# An antibody Fv against a Flavobacterium four helix bundle protein

The target is a four helix bundle protein from Flavobacterium, and the binder is an antibody Fv. All structures here are computed, and every verdict on binding is a prediction drawn from the modeled interface, not a measurement.

Target sequence: MKNSIVKDKSFVFAVRIVRLYQHISENKKEFILSKQLVRSGTSIGANICEALQAPSKKDFSNKMNISLKEAQETEYWLRLLFETNYLSEKEYQSVHSESIELIKILTSIIKTSRTNTD

Starting design: VH: EVQLVESGGGLVQPGGSLRLSCAASGFRLRKKEMNWVRQAPGKGLEWVGEIGETSGKITTHYAESVKGRFTISRDDSKNSLYLQMNSLKTEDTAVYYCARFLPDYDYKKFTVTDDAPWGQGTTVTVSS VL: DIVMTQTPLSLSVTPGQPASISCKSSQSLLDYYEVNLLNWVLQKPGQSPQRLIYEASKRTSGVPDRFSGSGSGTDFTLKISRVEAEDVGVYYCMQDLEGVTFGQGTKLEIK

Backbone model:
Amino acid sequence: MKNSIVKDKSFVFAVRIVRLYQHISENKKEFILSKQLVRSGTSIGANICEALQAPSKKDFSNKMNISLKEAQETEYWLRLLFETNYLSEKEYQSVHSESIELIKILTSIIKTSRTNTD
Amino acid sequence: EVQLVESGGGLVQPGGSLRLSCAASGFRLRKKEMNWVRQAPGKGLEWVGEIGETSGKITTHYAESVKGRFTISRDDSKNSLYLQMNSLKTEDTAVYYCARFLPDYDYKKFTVTDDAPWGQGTTVTVSS
Amino acid sequence: DIVMTQTPLSLSVTPGQPASISCKSSQSLLDYYEVNLLNWVLQKPGQSPQRLIYEASKRTSGVPDRFSGSGSGTDFTLKISRVEAEDVGVYYCMQDLEGVTFGQGTKLEIK
Repeated sequence: MKNSIVKDKSFVFAVRIVRLYQHISENKKEFILSKQLVRSGTSIGANICEALQAPSKKDFSNKMNISLKEAQETEYWLRLLFETNYLSEKEYQSVHSESIELIKILTSIIKTSRTNTD
Repeated sequence: EVQLVESGGGLVQPGGSLRLSCAASGFRLRKKEMNWVRQAPGKGLEWVGEIGETSGKITTHYAESVKGRFTISRDDSKNSLYLQMNSLKTEDTAVYYCARFLPDYDYKKFTVTDDAPWGQGTTVTVSS
Repeated sequence: DIVMTQTPLSLSVTPGQPASISCKSSQSLLDYYEVNLLNWVLQKPGQSPQRLIYEASKRTSGVPDRFSGSGSGTDFTLKISRVEAEDVGVYYCMQDLEGVTFGQGTKLEIK
């Protein structure tokens, strides 16, 4: 249930990150930080997909930890873009809130995986 | 606790001026989008305008009904929002609210606050 | 200006029964993220407005799960699965894509 939820949410988030990248590059002429953002933001879902196909509980937990790291990095890039005035609050807040939600869900999944391992 | 408190309402004659204040507490106004909304007696909600920040510059947008007469400003040192109303008309009679529609993020608690605080409102009456 | 049209403008509901309010916009409310910038706001008698739903379907914290929002683009619906006495008030749809525009309001009463 949580795994299905986070898979779906991470894909919706990845689409929004790509849209944000297109917006920043086309309208703000910013290409360096936004490239980092799109790489980390789309990697969240990619690592979740890999984790769901993991052959062991250890591999699952490791892939989910990688996804969490990418979510935390994505939150950092979003916040940096906002603080350096590349994003208005309206452009930033909705996608930033989603990154926080993904971090919380992934943290919960990883904690549950730890308590269920031998 | 996040709170918005409006003040400065009162009775004013047509053609007069009035300045409303909105004091924010529990969060900083800097870089945030804030709105003024009004409600005439017995009527629905009507947006007055917004203040925000784009590319490091203050931006404002106004409803057509108030454009050119009303000005929104922000004083970050006082954490306060203002609505300067000039050339007031009887149809400007309303309760005026300041409101925030976007969520915020608390870095200390690592939580998103999806409040959308509205103040209690301040009443402006424009009549002879 | 984006025009927001609500139907019905008045609704009288027996407690425990469902209620549904429609909101139509004159243009799509999708932003460049493909997020619907549509909100539902309740103003209870004698109170300031409060947001119930944002992004068409997300409930504000503390809002009961009997409230649900749906729709996309230009057509949106607020549903209350079981109306309670505390739900009385005026419901507004509100777009925040380009400026802000409210619908006319729907007065919900208990009969």

Binder residues are marked VH or VL, and all others belong to the target. Numbering runs sequentially along each chain.

The starting design sits on a mostly helical surface. In CDR-H3, VH Arg100 forms a salt bridge with Glu89, VH Leu102 lies against Glu89 and Lys90, and VH Tyr105 and VH Val112 meet Ile100. CDR-H1 adds a salt bridge from VH Glu33 to Lys90. CDR-L1 covers Arg16, Arg19, Leu20 and His23, while VL Lys58 of CDR-L2 pairs with Glu98. This design is the first lead.

## Round 1: VL Tyr33

Incorporating glutamate in place of VL Tyr33 is predicted to leave affinity about the same. The CDR-L1 tyrosine rests against Arg16, Leu20, Glu91 and Val95 and hydrogen bonds to the Glu91 backbone. Glutamate trades all this for a salt bridge with Arg16. Its neighbors gain packing on Arg19 and Leu20, while VH Tyr107 loses its hydrogen bond to Tyr92. Gains and losses seem to cancel, and the tyrosine stays.

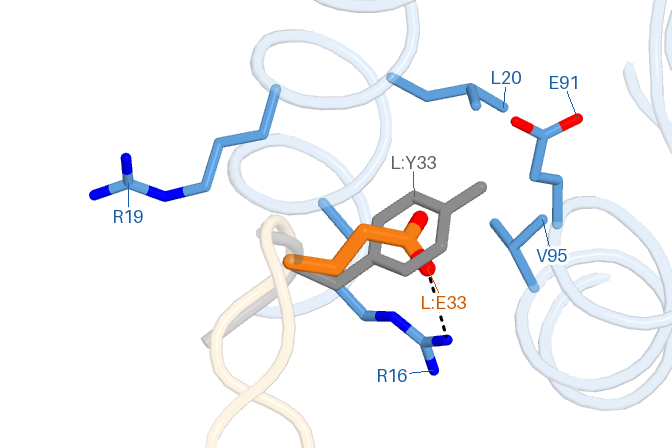
Glutamate (orange) in place of VL Tyr33 (gray), with target Arg16, Leu20, Glu91 and Val95 in blue. Dashes in these pictures mark polar contacts in a single prediction; the description keeps to bonds found in a majority of the models.

## Round 2: VH Val112

Benchmarked against the current lead, the variant with phenylalanine in place of VH Val112 ranks about equally for predicted binding. Valine touches Ser97 and Ile100, whereas the larger ring keeps only Ser97, and the bond from VH Tyr107 to Tyr92 is lost. Extra bulk appears to add nothing, so valine remains.

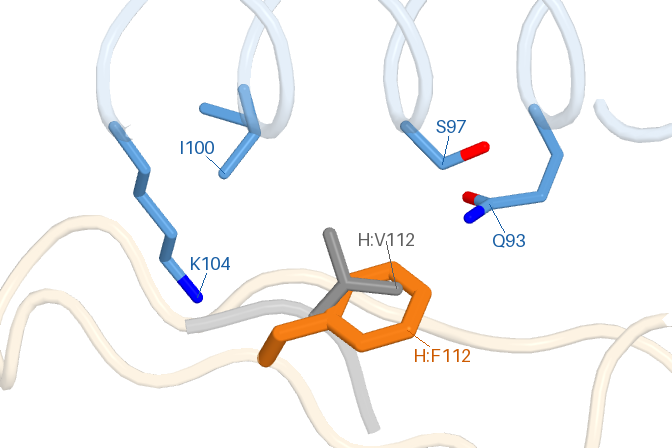
Phenylalanine in place of VH Val112, with target Gln93, Ser97, Ile100 and Lys104.

## Round 3: VH Thr54

For leucine in place of VH Thr54, the model expects binding to hold. This CDR-H2 threonine only grazes Ser88, while leucine settles against Leu87 and Ser88. Nearby, hydrogen bonds form to the backbones of Asn85 and Lys90, and VH Lys31 loses its bond to the Glu83 backbone. The contacts do not explain why the added packing brings no benefit. The mutation is not kept.

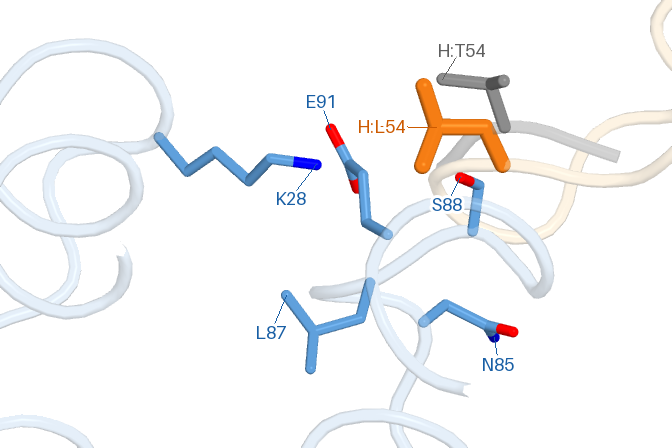
Leucine in place of VH Thr54, with target Asn85, Leu87 and Ser88.

## Round 4: VH Val112

Introducing threonine in place of VH Val112 leaves predicted affinity essentially unchanged. Threonine has valine's branched shape but swaps a methyl for a hydroxyl, and it only brushes Ser97 and Ile100. VH Thr111 gains a hydrogen bond to Lys104 as VH Tyr107 loses its bond to Tyr92. Together with round 2, this suggests a tolerant position. The starting design remains the lead.

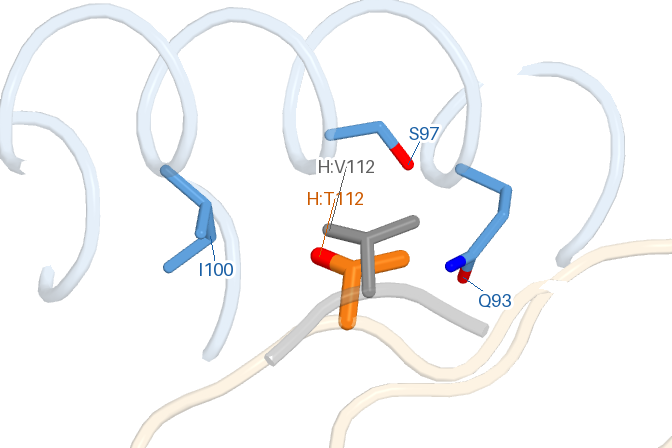
Threonine in place of VH Val112, with target Gln93, Ser97 and Ile100.

## Round 5: VL Glu34

Should leucine be adopted in place of VL Glu34, the target is expected to be held more tightly. The glutamate forms a salt bridge with Arg19, and leucine packs against that residue instead. CDR-L1 contacts shift around it. VL Tyr32 leaves His23 and hydrogen bonds to Arg19 and Gln22, while VL Tyr33 moves from Arg16 to Arg19 and loses its bond to the Glu91 backbone.

Arginine has a hydrocarbon stem as well as a charged tip, and surface salt bridges often barely repay the cost of displacing water. Nonpolar contact may therefore suit Arg19 better, though the neighboring changes could also contribute. This variant becomes the current lead.

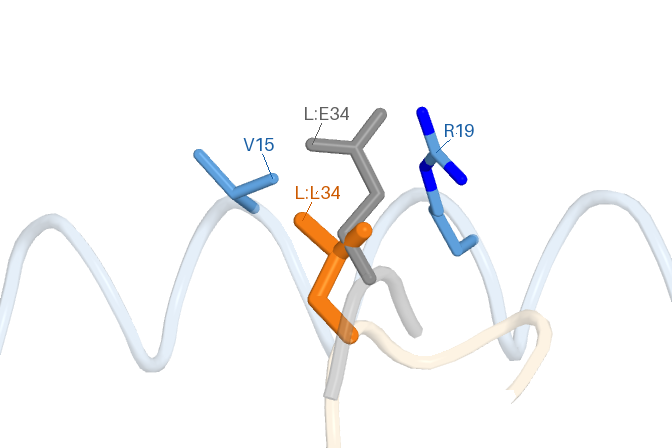
Leucine in place of VL Glu34, with target Val15 and Arg19.

## Round 6: VH Gly56

With leucine in place of VH Gly56, predicted binding suffers. The CDR-H2 glycine scarcely reaches Asn85, in a loop of the target. Leucine packs against it, and far away the VL Leu34 backbone gains a hydrogen bond to Arg16. These added contacts do not explain the decline; a bulky side chain may strain a loop that glycine leaves flexible. Glycine stays.

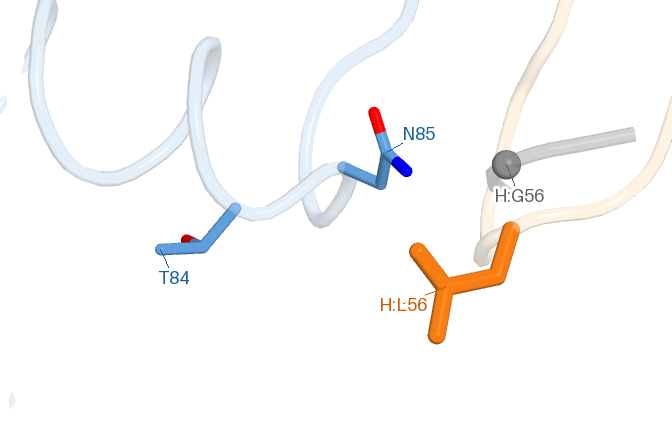
Leucine in place of VH Gly56, with target Thr84 and Asn85.

## Round 7: VH Gly56

Incorporating methionine in place of VH Gly56 is predicted to reduce affinity. Like leucine, it presses against Asn85, this time with no changes elsewhere. Methionine is unbranched and flexible, so the shared problem is more likely size, or a greasy group covering a polar amide, than one particular shape. The mutation is dropped.

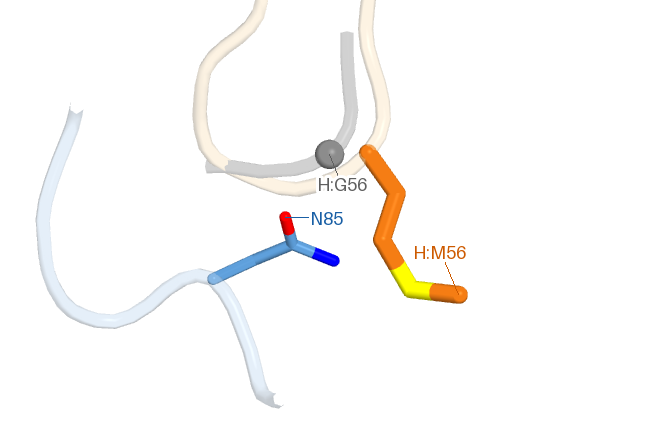
Methionine in place of VH Gly56, with target Asn85.

## Round 8: VH Gly56

Benchmarked against the current lead, serine in place of VH Gly56 ranks about level for computed binding. It turns glycine's faint contact with Asn85 into a hydrogen bond. The position evidently accepts a side chain, and a small polar one seems to avoid the penalty of a large nonpolar one. With no gain, glycine is retained.

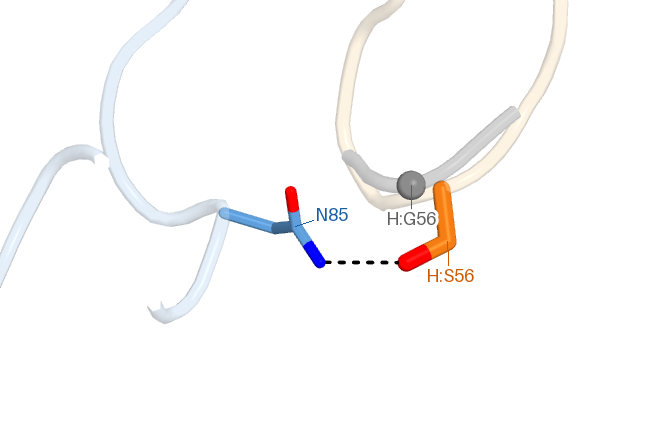
Serine in place of VH Gly56, with target Asn85.

## Round 9: VL Leu37

For tryptophan in place of VL Leu37, the model expects binding to rise. This CDR-L1 leucine hardly meets Lys90, whereas the broad indole lies against both Lys90 and Ser94. It plausibly fills an underpacked space, and aromatic faces pair well with lysine's long chain.

Elsewhere, the VH Gly56 backbone bonds to Asn85, VL Tyr32 exchanges its Gln22 bond for packing on Leu20, and VL Tyr33 leaves Arg19. VH Glu33 also comes near the like-charged Glu89. The tryptophan joins VL Leu34 in the current lead.

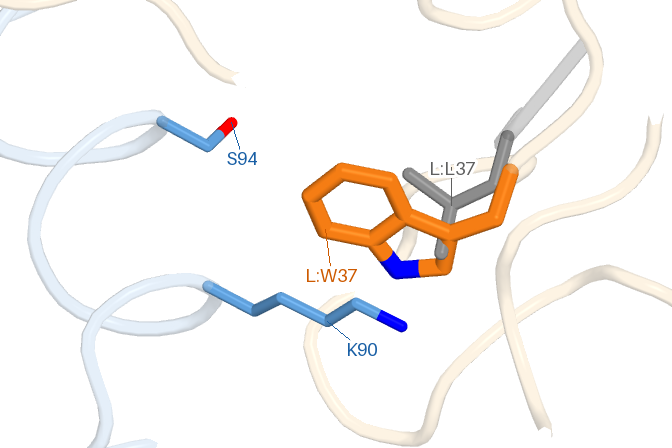
Tryptophan in place of VL Leu37, with target Lys90 and Ser94.

## Round 10: VL Leu34

Introducing glutamine in place of VL Leu34 decreases predicted affinity. Both residues bond to Arg16 through their backbone, so the direct contact does not separate them. Indirectly, VL Tyr32 trades Leu20 for Gln22, VL Tyr33 gains Arg19 and His23, and VH Gly56 loses its Asn85 bond. Leucine now outranks both glutamate and glutamine, which suggests that nonpolar character matters here beyond the removal of a charge. Leucine stays.

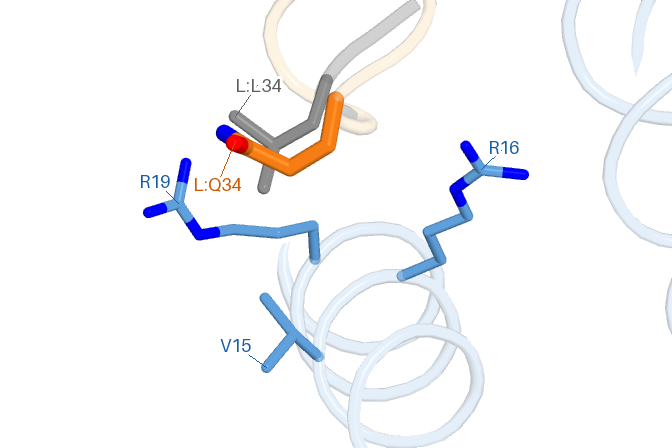
Glutamine in place of VL Leu34, with target Val15, Arg16 and Arg19.

## Round 11: VH Pro103

Should serine be adopted in place of VH Pro103, the target is expected to be held about as tightly. This CDR-H3 proline rests on Gln93 and bonds to it through the backbone. Serine also packs and hydrogen bonds there, which may be why the exchange is tolerated despite lost contacts elsewhere with Asn85, Ile100 and Leu20. Proline is kept.

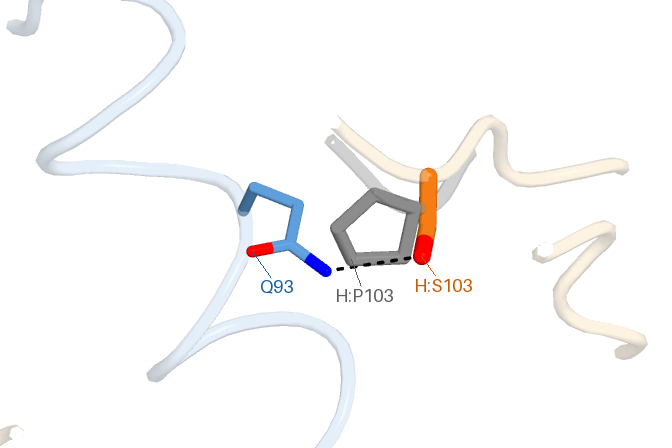
Serine in place of VH Pro103, with target Gln93.

## Round 12: VL Tyr32

With tryptophan in place of VL Tyr32, modeled binding is largely unaffected. Either ring covers Arg19, Leu20 and His23, and the backbone bond to Arg19 persists. Tryptophan gives up tyrosine's packing and hydrogen bond with Glu91, so the shared aromatic contact seems the more important part. The current lead stands.

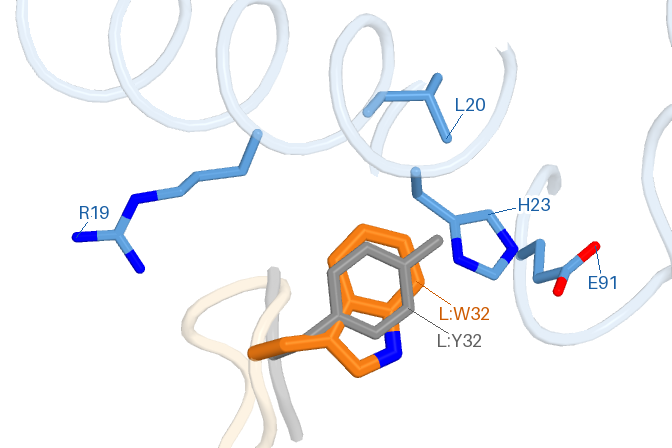
Tryptophan in place of VL Tyr32, with target Arg19, Leu20, His23 and Glu91.

## Round 13: VL Tyr33

Incorporating tryptophan in place of VL Tyr33 is not predicted to alter affinity appreciably. In the current lead, tyrosine touches Leu20 and Glu91 and bonds to the Glu91 backbone. Tryptophan lies against Lys90 and Glu91 without that bond. As in round 1, this position appears able to swap one set of contacts for another. Tyrosine remains.

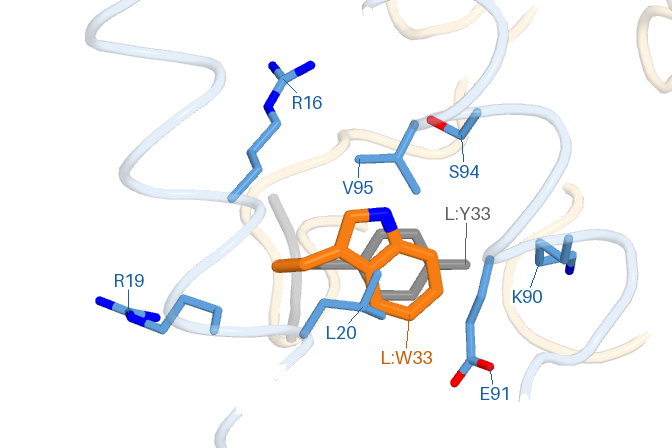
Tryptophan in place of VL Tyr33, with target Leu20, Lys90 and Glu91.

## Round 14: VH Tyr105

Benchmarked against the current lead, the variant with threonine in place of VH Tyr105 ranks higher for predicted binding. The CDR-H3 tyrosine leans on His96 and Ile100. Threonine keeps both, adds Ser97, and hydrogen bonds to Gln93 and His96. Its short side chain probably fits closer to this partly polar helix face, offering a hydroxyl for bonding and a methyl for packing.

VH Lys31 also gains a salt bridge with Glu83 and VH Tyr107 reaches Glu75, although VH Asp104 comes near the like-charged Glu89. The mutation is carried forward.

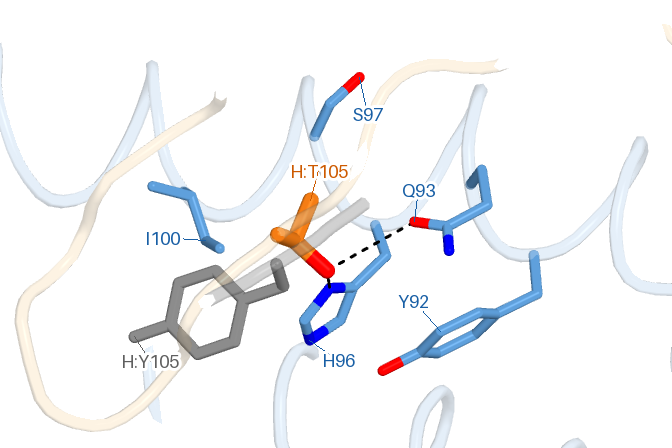
Threonine in place of VH Tyr105, with target Gln93, His96, Ser97 and Ile100.

## The resulting design

The best design overall has leucine in place of VL Glu34, tryptophan in place of VL Leu37 and threonine in place of VH Tyr105. It ranks far above the start for predicted binding, and its interface is modeled with confidence.

Final design: VH: EVQLVESGGGLVQPGGSLRLSCAASGFRLRKKEMNWVRQAPGKGLEWVGEIGETSGKITTHYAESVKGRFTISRDDSKNSLYLQMNSLKTEDTAVYYCARFLPDTDYKKFTVTDDAPWGQGTTVTVSS VL: DIVMTQTPLSLSVTPGQPASISCKSSQSLLDYYLVNWLNWVLQKPGQSPQRLIYEASKRTSGVPDRFSGSGSGTDFTLKISRVEAEDVGVYYCMQDLEGVTFGQGTKLEIK

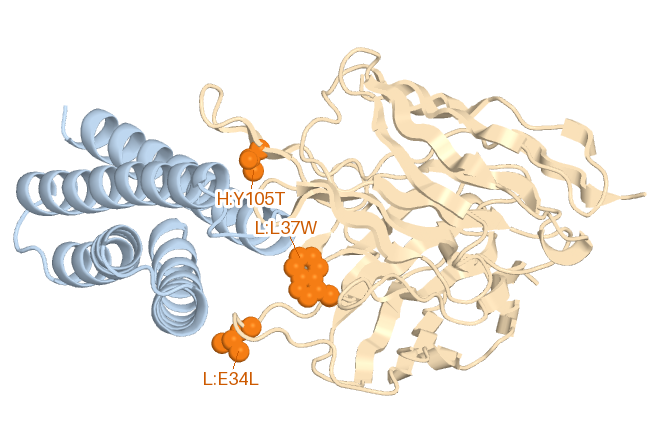
The whole final complex, with the target pale blue, the binder pale orange and the side chains that differ from the start as orange spheres.

## What this target wants

The predictions favor a nonpolar side chain at VL 34 beside Arg19, a large aromatic at VL 37 against Lys90 and Ser94, and a compact hydroxyl-bearing residue at VH 105 that bonds to Gln93 and His96 while packing on Ile100.

Around these, the modeled interface rests on an aromatic at VL 32, where tyrosine and tryptophan serve alike. It also retains VH Leu102 against Glu89 and Lys90, and the salt bridges from VH Arg100 to Glu89 and VL Lys58 to Glu98, though no mutation tests them. VL 33, VH 54, VH 103 and VH 112 accept the alternatives tried without predicted gain.

The predictions disfavor glutamate or glutamine at VL 34, and bulky nonpolar residues at VH 56, where glycine or serine is the better neighbor for Asn85.